# Exploring a minibinder for a Rad60/SUMO-like protein

The target is a Rad60/SUMO-like domain-containing protein from Chenopodiaceae.

Target sequence, possibly a single domain: MGTPPIQHINQDSATEVKLESAKNLVTLKVQAGDDHEVYYRVKRDFPLCHMKLDYCNRLGLEYGAVRFVYGKAEVPGAKTPDDLMMKNGCTINAWVDKIGG

Starting binder: SKEIVDLPPPKIDEEVAAKIIAIFEEAKEKGLSGEELKNKVKEYFKKTDGNKLFLKMVIAFLEQLSPDELLSEVYAILRKLKKLQ

Co-folded model of the target and the binder:
Amino acid sequence: MGTPPIQHINQDSATEVKLESAKNLVTLKVQAGDDHEVYYRVKRDFPLCHMKLDYCNRLGLEYGAVRFVYGKAEVPGAKTPDDLMMKNGCTINAWVDKIGG
Amino acid sequence: SKEIVDLPPPKIDEEVAAKIIAIFEEAKEKGLSGEELKNKVKEYFKKTDGNKLFLKMVIAFLEQLSPDELLSEVYAILRKLKKLQ
């Protein structure tokens, strides 16, 4: 009988990950001025392009019609919350651009 | 209460992800322009029934990246998307 690896750490890690699934999430506030805001719970290690697209869809806007700014820089869709060091409660400002829509 | 959206990663067909990566790698090898790369991805989008949300994300993504950012950043994102499935 071969020695299949005993997955003690894997089993403990899987249980720990399930119990701490909220640690793999970050809550981000996306707001357009004072009168529209949406809070997103997203994976910290997943590209923000999905959130950017979802926000545009909810407003009935094309993807390129909204600029997302965190701090002083536009949010690249390719980056993750972790790449940009975002924390729970971080605010992303959405500026709606009328080009194309 | 506040509007809260739970946005899990989209599901990705491994064959679709691999094809997109192959398109980007071919584009890098052949020195294709960003517009040529965008057209190849759109052609593939029209031919496939699966992963429409994922492919819409890739196309929207191509609209924002400079040519120098395309291959390395998009490749890294596609690999992350593939691993999250």

Every structure and binding outcome here is a computational prediction, not a measurement.

## 1. K2N + M57E

Binder K2 rests against target Y39, and binder M57, in helix 3, against target F46 and H50. After K2N + M57E, is the binder predicted to attach better than before?

Prediction: No, it attaches far less well, and no reliable bound arrangement emerges. A charge beside the target's aromatic rings is probably costly, though K2N may contribute. The starting binder remains the parent sequence.

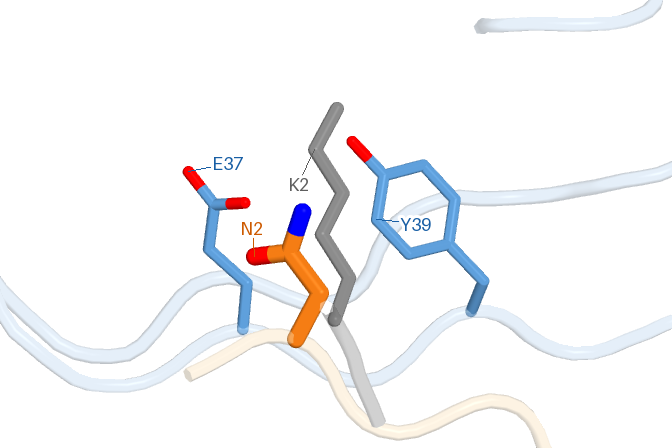
K2N with target E37 and Y39, showing the old side chain in gray, the new in orange and target residues in blue. The close-ups each come from a single predicted structure, whose polar contacts are dashed; the text goes by what most predictions agree on, which may be fewer bonds.

## 2. E3H + E73N + K80A + L84H

Binder strand residue E3 contacts target V38 and Y39 and forms a salt bridge with R58. In helix 4, E73 grazes target A78, K80 target D45 and T80, and L84 target D45 and F46. Is this variant predicted to strengthen or weaken binding?

Prediction: It strengthens binding and becomes the parent sequence. H3 loses the salt bridge, but N73 settles against target A78 and A80 against target F46 and P47. H84 meets target K43 and hydrogen-bonds to D45. A closer fit along helix 4 likely explains the shared gain.

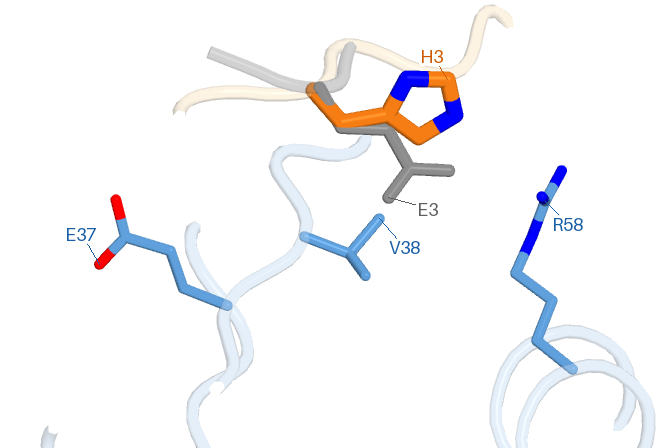
E3H with target E37, V38 and R58.

## 3. D6R + E63S

In the binder's loops, D6 forms a salt bridge with target R41, while E63 has no lasting target contact. Would D6R + E63S be expected to strengthen the grip?

Prediction: No, it weakens the grip greatly, leaving the binder's placement uncertain. R6 may repel target R41, although its effect cannot be separated from that of E63S.

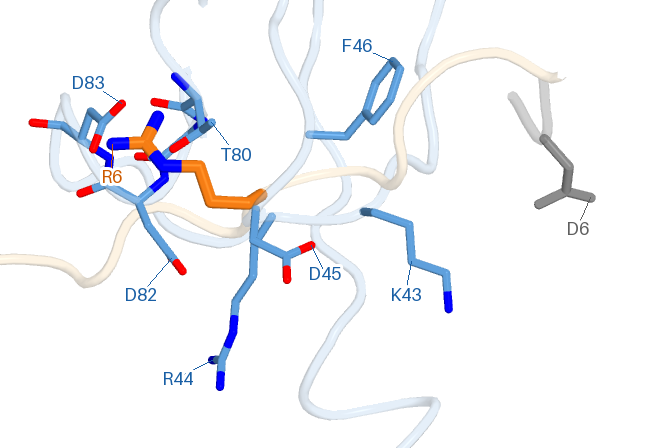
D6R, overlaid on the parent's pose, with target K43, R44, D45, F46 and T80 through D83.

## 4. K2Y + I4V + D6E + I77W

Binder K2 and I4 lie against target Y39, D6 pairs with target R41, and I77 in helix 4 brushes target P47 and C49. With these mutations, is the binder predicted to attach better?

Prediction: No, about as before, so the parent sequence stays. Y2 and V4 retain target Y39, V4 adds target R41, and E6 preserves the salt bridge. W77 covers target F46, P47 and C49. Losses may offset these gains: binder H3 gives up its backbone hydrogen bond to target Y39, and binder F61 leaves target G77 and A78.

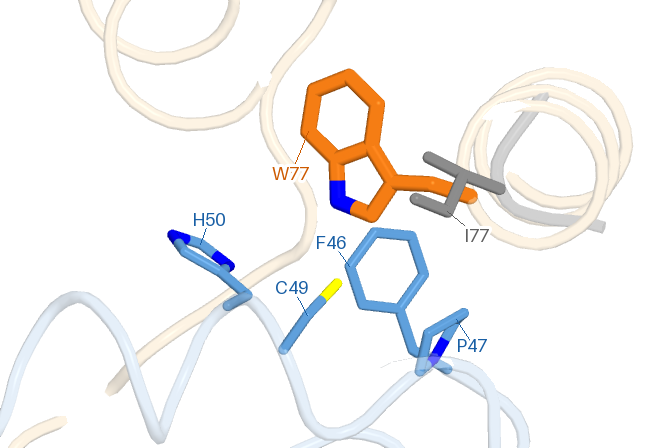
I77W with target F46, P47, C49 and H50.

## 5. P8R + P9Q + E63R + L81F

In the loop after the binder's strand, P8 grazes target H50 and P9 contacts target K43 and F46. Binder L81, in helix 4, also meets that phenylalanine, while E63 has no steady partner. Is this variant predicted to strengthen or weaken binding?

Prediction: It weakens binding sharply. Q9 keeps only target F46, F81 loses steady contact, and the new arginines merely brush the target. Poorer nonpolar cover around target F46 is a plausible cause.

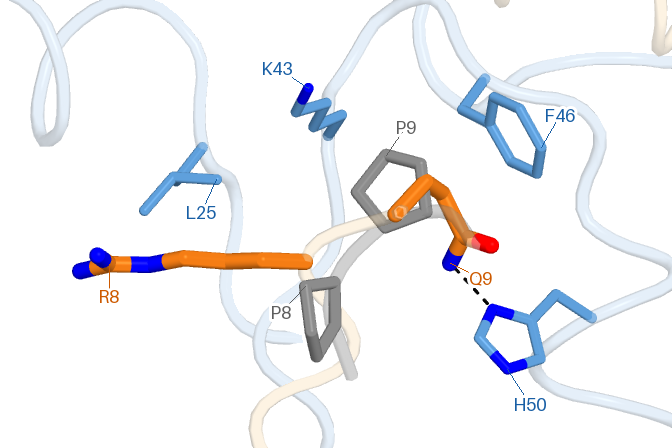
P8R + P9Q with target L25, K43, F46 and H50.

## 6. L7Y + K56I + F61H + L81Y

Binder loop residue L7 nestles among target Y40, V42, H50, M51 and D54. In helix 3, K56 touches target L53, and F61 target C49, G77 and A78. Binder L81 meets target F46. Would these mutations strengthen the modelled grip?

Prediction: No, the grip is far weaker, with no dependable pose. Tyrosine may be too bulky or polar for either leucine site, but no mutation can be singled out.

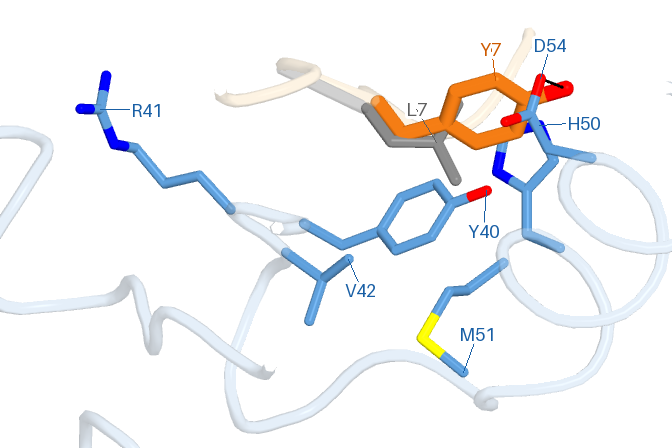
L7Y with target Y40, R41, V42, H50, M51 and D54.

## 7. L7T + P8S

Binder L7 fills its pocket and shares a backbone hydrogen bond with target R41, while P8 skims target H50. After L7T + P8S, is attachment expected to improve?

Prediction: No, the binder attaches less well. T7 hydrogen-bonds to the backbone of target R41 but, within the pocket, reaches only Y40. S8 still skims target H50, and binder P10 loses target F46. Threonine probably leaves the pocket underfilled, and losing proline may loosen the loop.

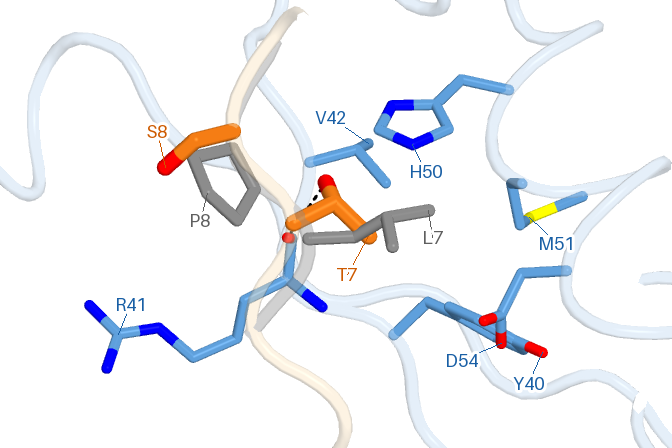
L7T + P8S with target Y40, R41, V42, H50, M51 and D54.

## 8. L7F + F61R

Binder L7 occupies the pocket beside target Y40 and M51, and binder F61 lies against target C49, G77 and A78. Is this variant predicted to strengthen or weaken binding?

Prediction: It weakens binding severely, and the binder cannot be placed with confidence. A rigid ring may not fit the leucine pocket, arginine may suit the small uncharged residues around it poorly, or both.

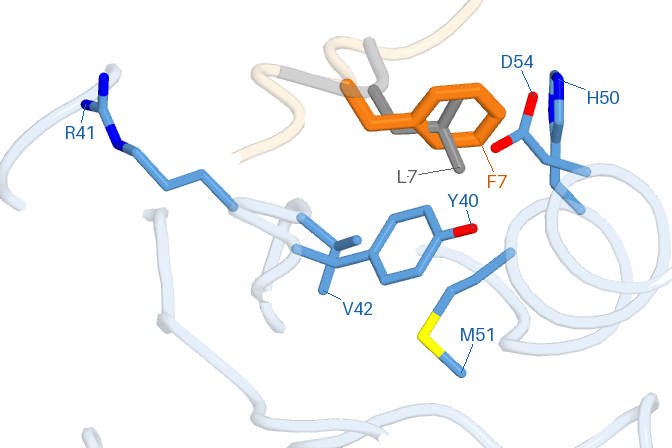
L7F with target Y40, R41, V42, H50, M51 and D54.

## 9. P9I + F61H

Binder P9 touches target K43 and F46, and binder F61 touches target C49, G77 and A78. Would P9I + F61H strengthen the predicted grip?

Prediction: Yes, it strengthens binding, and this variant becomes the parent sequence. I9 keeps proline's partners, while H61 keeps target C49 and G77. These contacts do not explain the gain. F61H also appears in variant 6, which suggests that the other mutations drive the loss there.

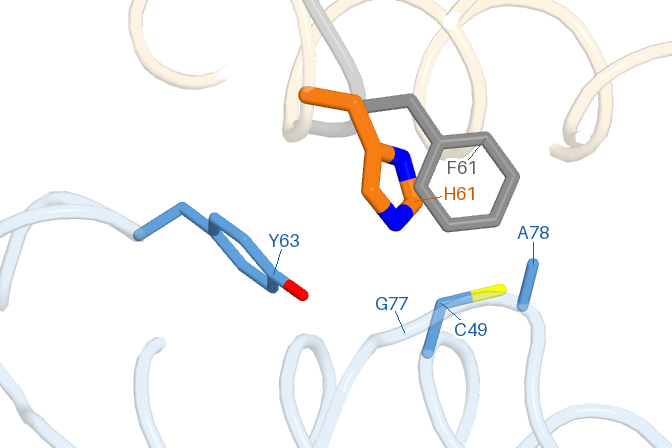
F61H with target C49, Y63, G77 and A78.

## 10. K56L + A60S

In binder helix 3, K56 now only brushes target L53, and A60 sits against target Y63. After K56L + A60S, is the binder predicted to attach better?

Prediction: Yes, it attaches better, and both mutations carry forward. Binder L56 and M57 now press against target L53, while S60 lightly touches target C49, L53 and Y63. Binder H61 gains a hydrogen bond to the backbone of target G77, and H84 reaches target F46. Better nonpolar cover of target L53 likely helps.

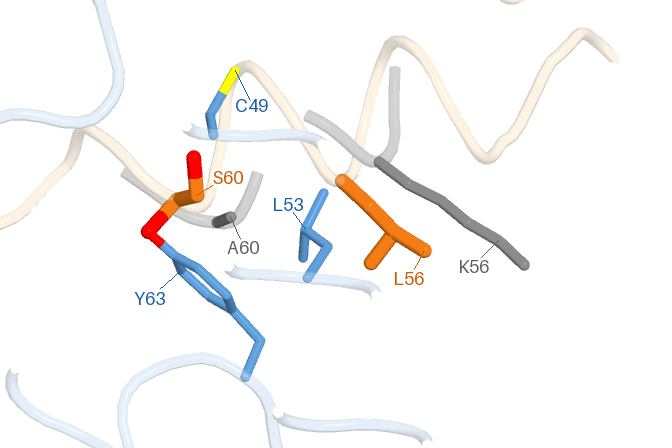
K56L + A60S with target C49, L53 and Y63.

## 11. M57E + L81G

Binder M57 contacts target C49 and L53, and binder L81 contacts target F46. Is this variant predicted to strengthen or weaken binding?

Prediction: It weakens binding greatly. E57 trades its packing for a hydrogen bond to target N57, and G81 hardly reaches target F46. Binder H61 also loses its hydrogen bond. As in variant 1, a charge at position 57 seems a poor substitute for methionine, and glycine may also destabilize helix 4.

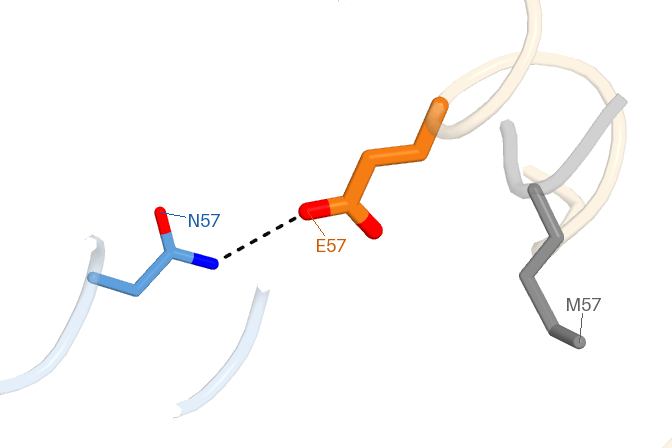
M57E with target N57, the parent binder overlaid on the variant's pose.

## 12. V5Y + P8T

Binder strand residue V5 touches target Y40 and R58 and forms backbone hydrogen bonds with Y39 and R41. Binder P8 grazes target H50. Would V5Y + P8T strengthen the computed grip?

Prediction: No, it weakens the grip. Y5 keeps valine's contacts and adds target V38, and T8 still grazes target H50, but binder H84 loses target F46. The local contacts offer little explanation, though replacing proline may again loosen the loop.

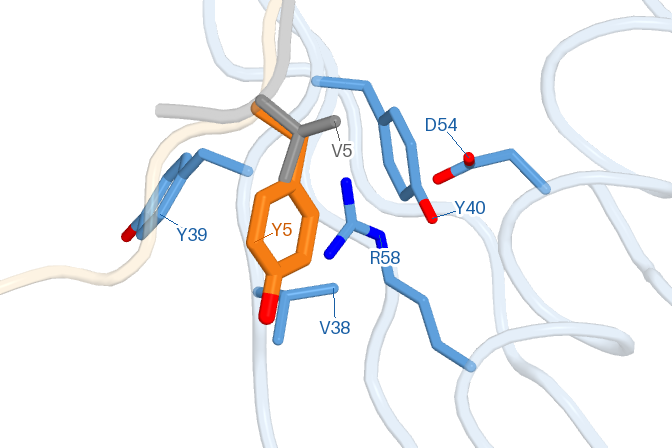
V5Y with target V38, Y39, Y40, D54 and R58.

## 13. I77V + L81M

In binder helix 4, I77 rests against target C49 and L81 against target F46. After I77V + L81M, is attachment expected to improve?

Prediction: No, the binder attaches far less well. V77 meets target P47 instead, and M81 keeps target F46. Binder L53 loses target H50, binder L56 loses target L53, and binder H61 loses its hydrogen bond, despite new contacts elsewhere. Small shape changes in helix 4 may alter how helix 3 sits.

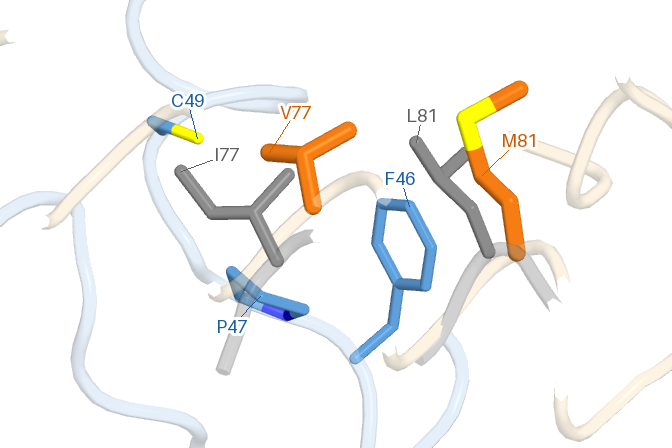
I77V + L81M with target F46, P47 and C49.

## 14. D6T + E69I

Binder D6 forms a salt bridge with target R41, while E69 in helix 4 has no lasting target contact. Is this variant predicted to strengthen or weaken binding?

Prediction: It strengthens binding and becomes the parent sequence. T6 only grazes target R41, I69 makes no steady contact, and binder L53 moves from target H50 to target L53. The contacts leave the gain unexplained, but the salt bridge appears dispensable, so its loss alone is unlikely to explain variant 3.

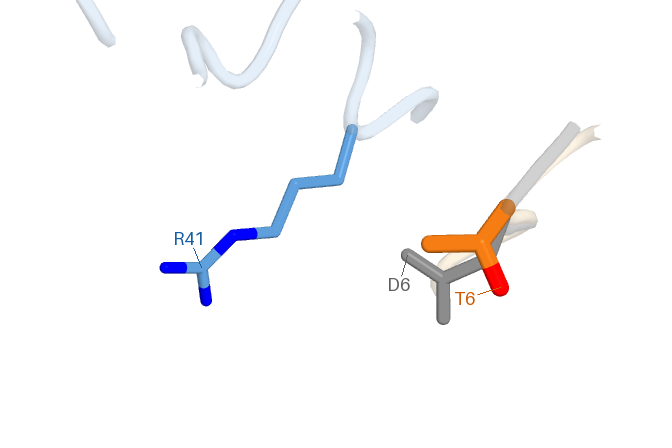
D6T with target R41.

## 15. H3Y + V5H + L81M + H84D

Binder H3 skims target Y39, and V5 pairs with the target strand while touching target V38, Y40 and R58. Binder L81 and H84 contact target F46, with H84 also engaging target K43 and D45. Would these mutations strengthen the predicted grip?

Prediction: No, the grip is much weaker, and no trustworthy pose emerges. D84 may repel target D45, and H5 may fit the valine site poorly, but the individual effects are unresolved.

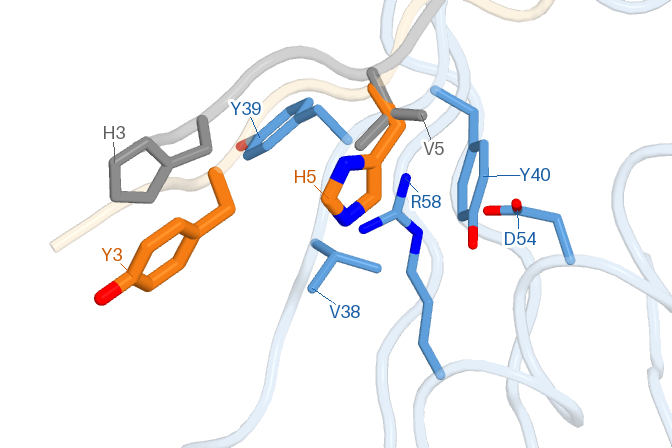
H3Y + V5H with target V38, Y39, Y40, D54 and R58.

## 16. E14L + I77L

Binder E14, in helix 1, has no steady target contact, while I77 sits against target P47 and C49. After E14L + I77L, is the binder predicted to attach better?

Prediction: No, it attaches far less well. The pose shifts, with L77 against target F46 and C49. Binder L7 gains contacts, but M57 loses target F46 and H50, and H84 loses target K43. Leucine's different branching may reseat the helices, or E14L may act indirectly through the fold.

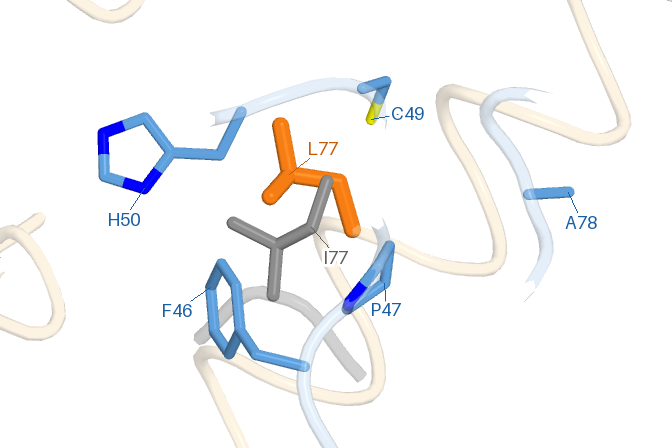
I77L with target F46, P47, C49, H50 and A78.

## What the predictions favor

Variant 14 is the best overall and includes the mutations of variants 2, 9 and 10. It is predicted to bind far better than the starting binder, with a confidently modelled interface.

Final sequence: SKHIVTLPIPKIDEEVAAKIIAIFEEAKEKGLSGEELKNKVKEYFKKTDGNKLFLLMVISHLEQLSPDILLSNVYAILRALKKHQ

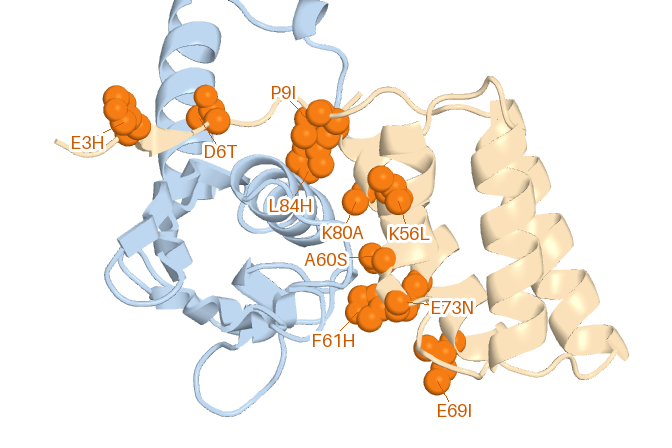
The final complex, with the target in pale blue, the binder in pale orange and side chains that differ from the start as orange spheres.

Because mutations always come in groups, preferences at single positions are inferences. Along the target strand, the predictions favor a compact V5, its backbone paired with target Y39 and R41. They also favor L7 in the pocket of target Y40, H50, M51 and D54, where variants with smaller or aromatic replacements fare worse.

Around target F46, P47, C49, H50 and L53, they favor closely fitting nonpolar side chains: binder I9, P10, L53, L56, M57, I77, A80 and L81. Polar residues suit sites with a partner: binder H61 hydrogen-bonds to the backbone of target G77, while binder K83 and H84 engage target D45.

The predictions argue against replacing binder P8 or L81, against negative charge at 57 or 84, and against arginine at 6 or 61. Even conservative mutations at 77 deserve caution, although a variant with tryptophan there holds level. Preserving the nonpolar fit appears to matter more than keeping the starting salt bridges.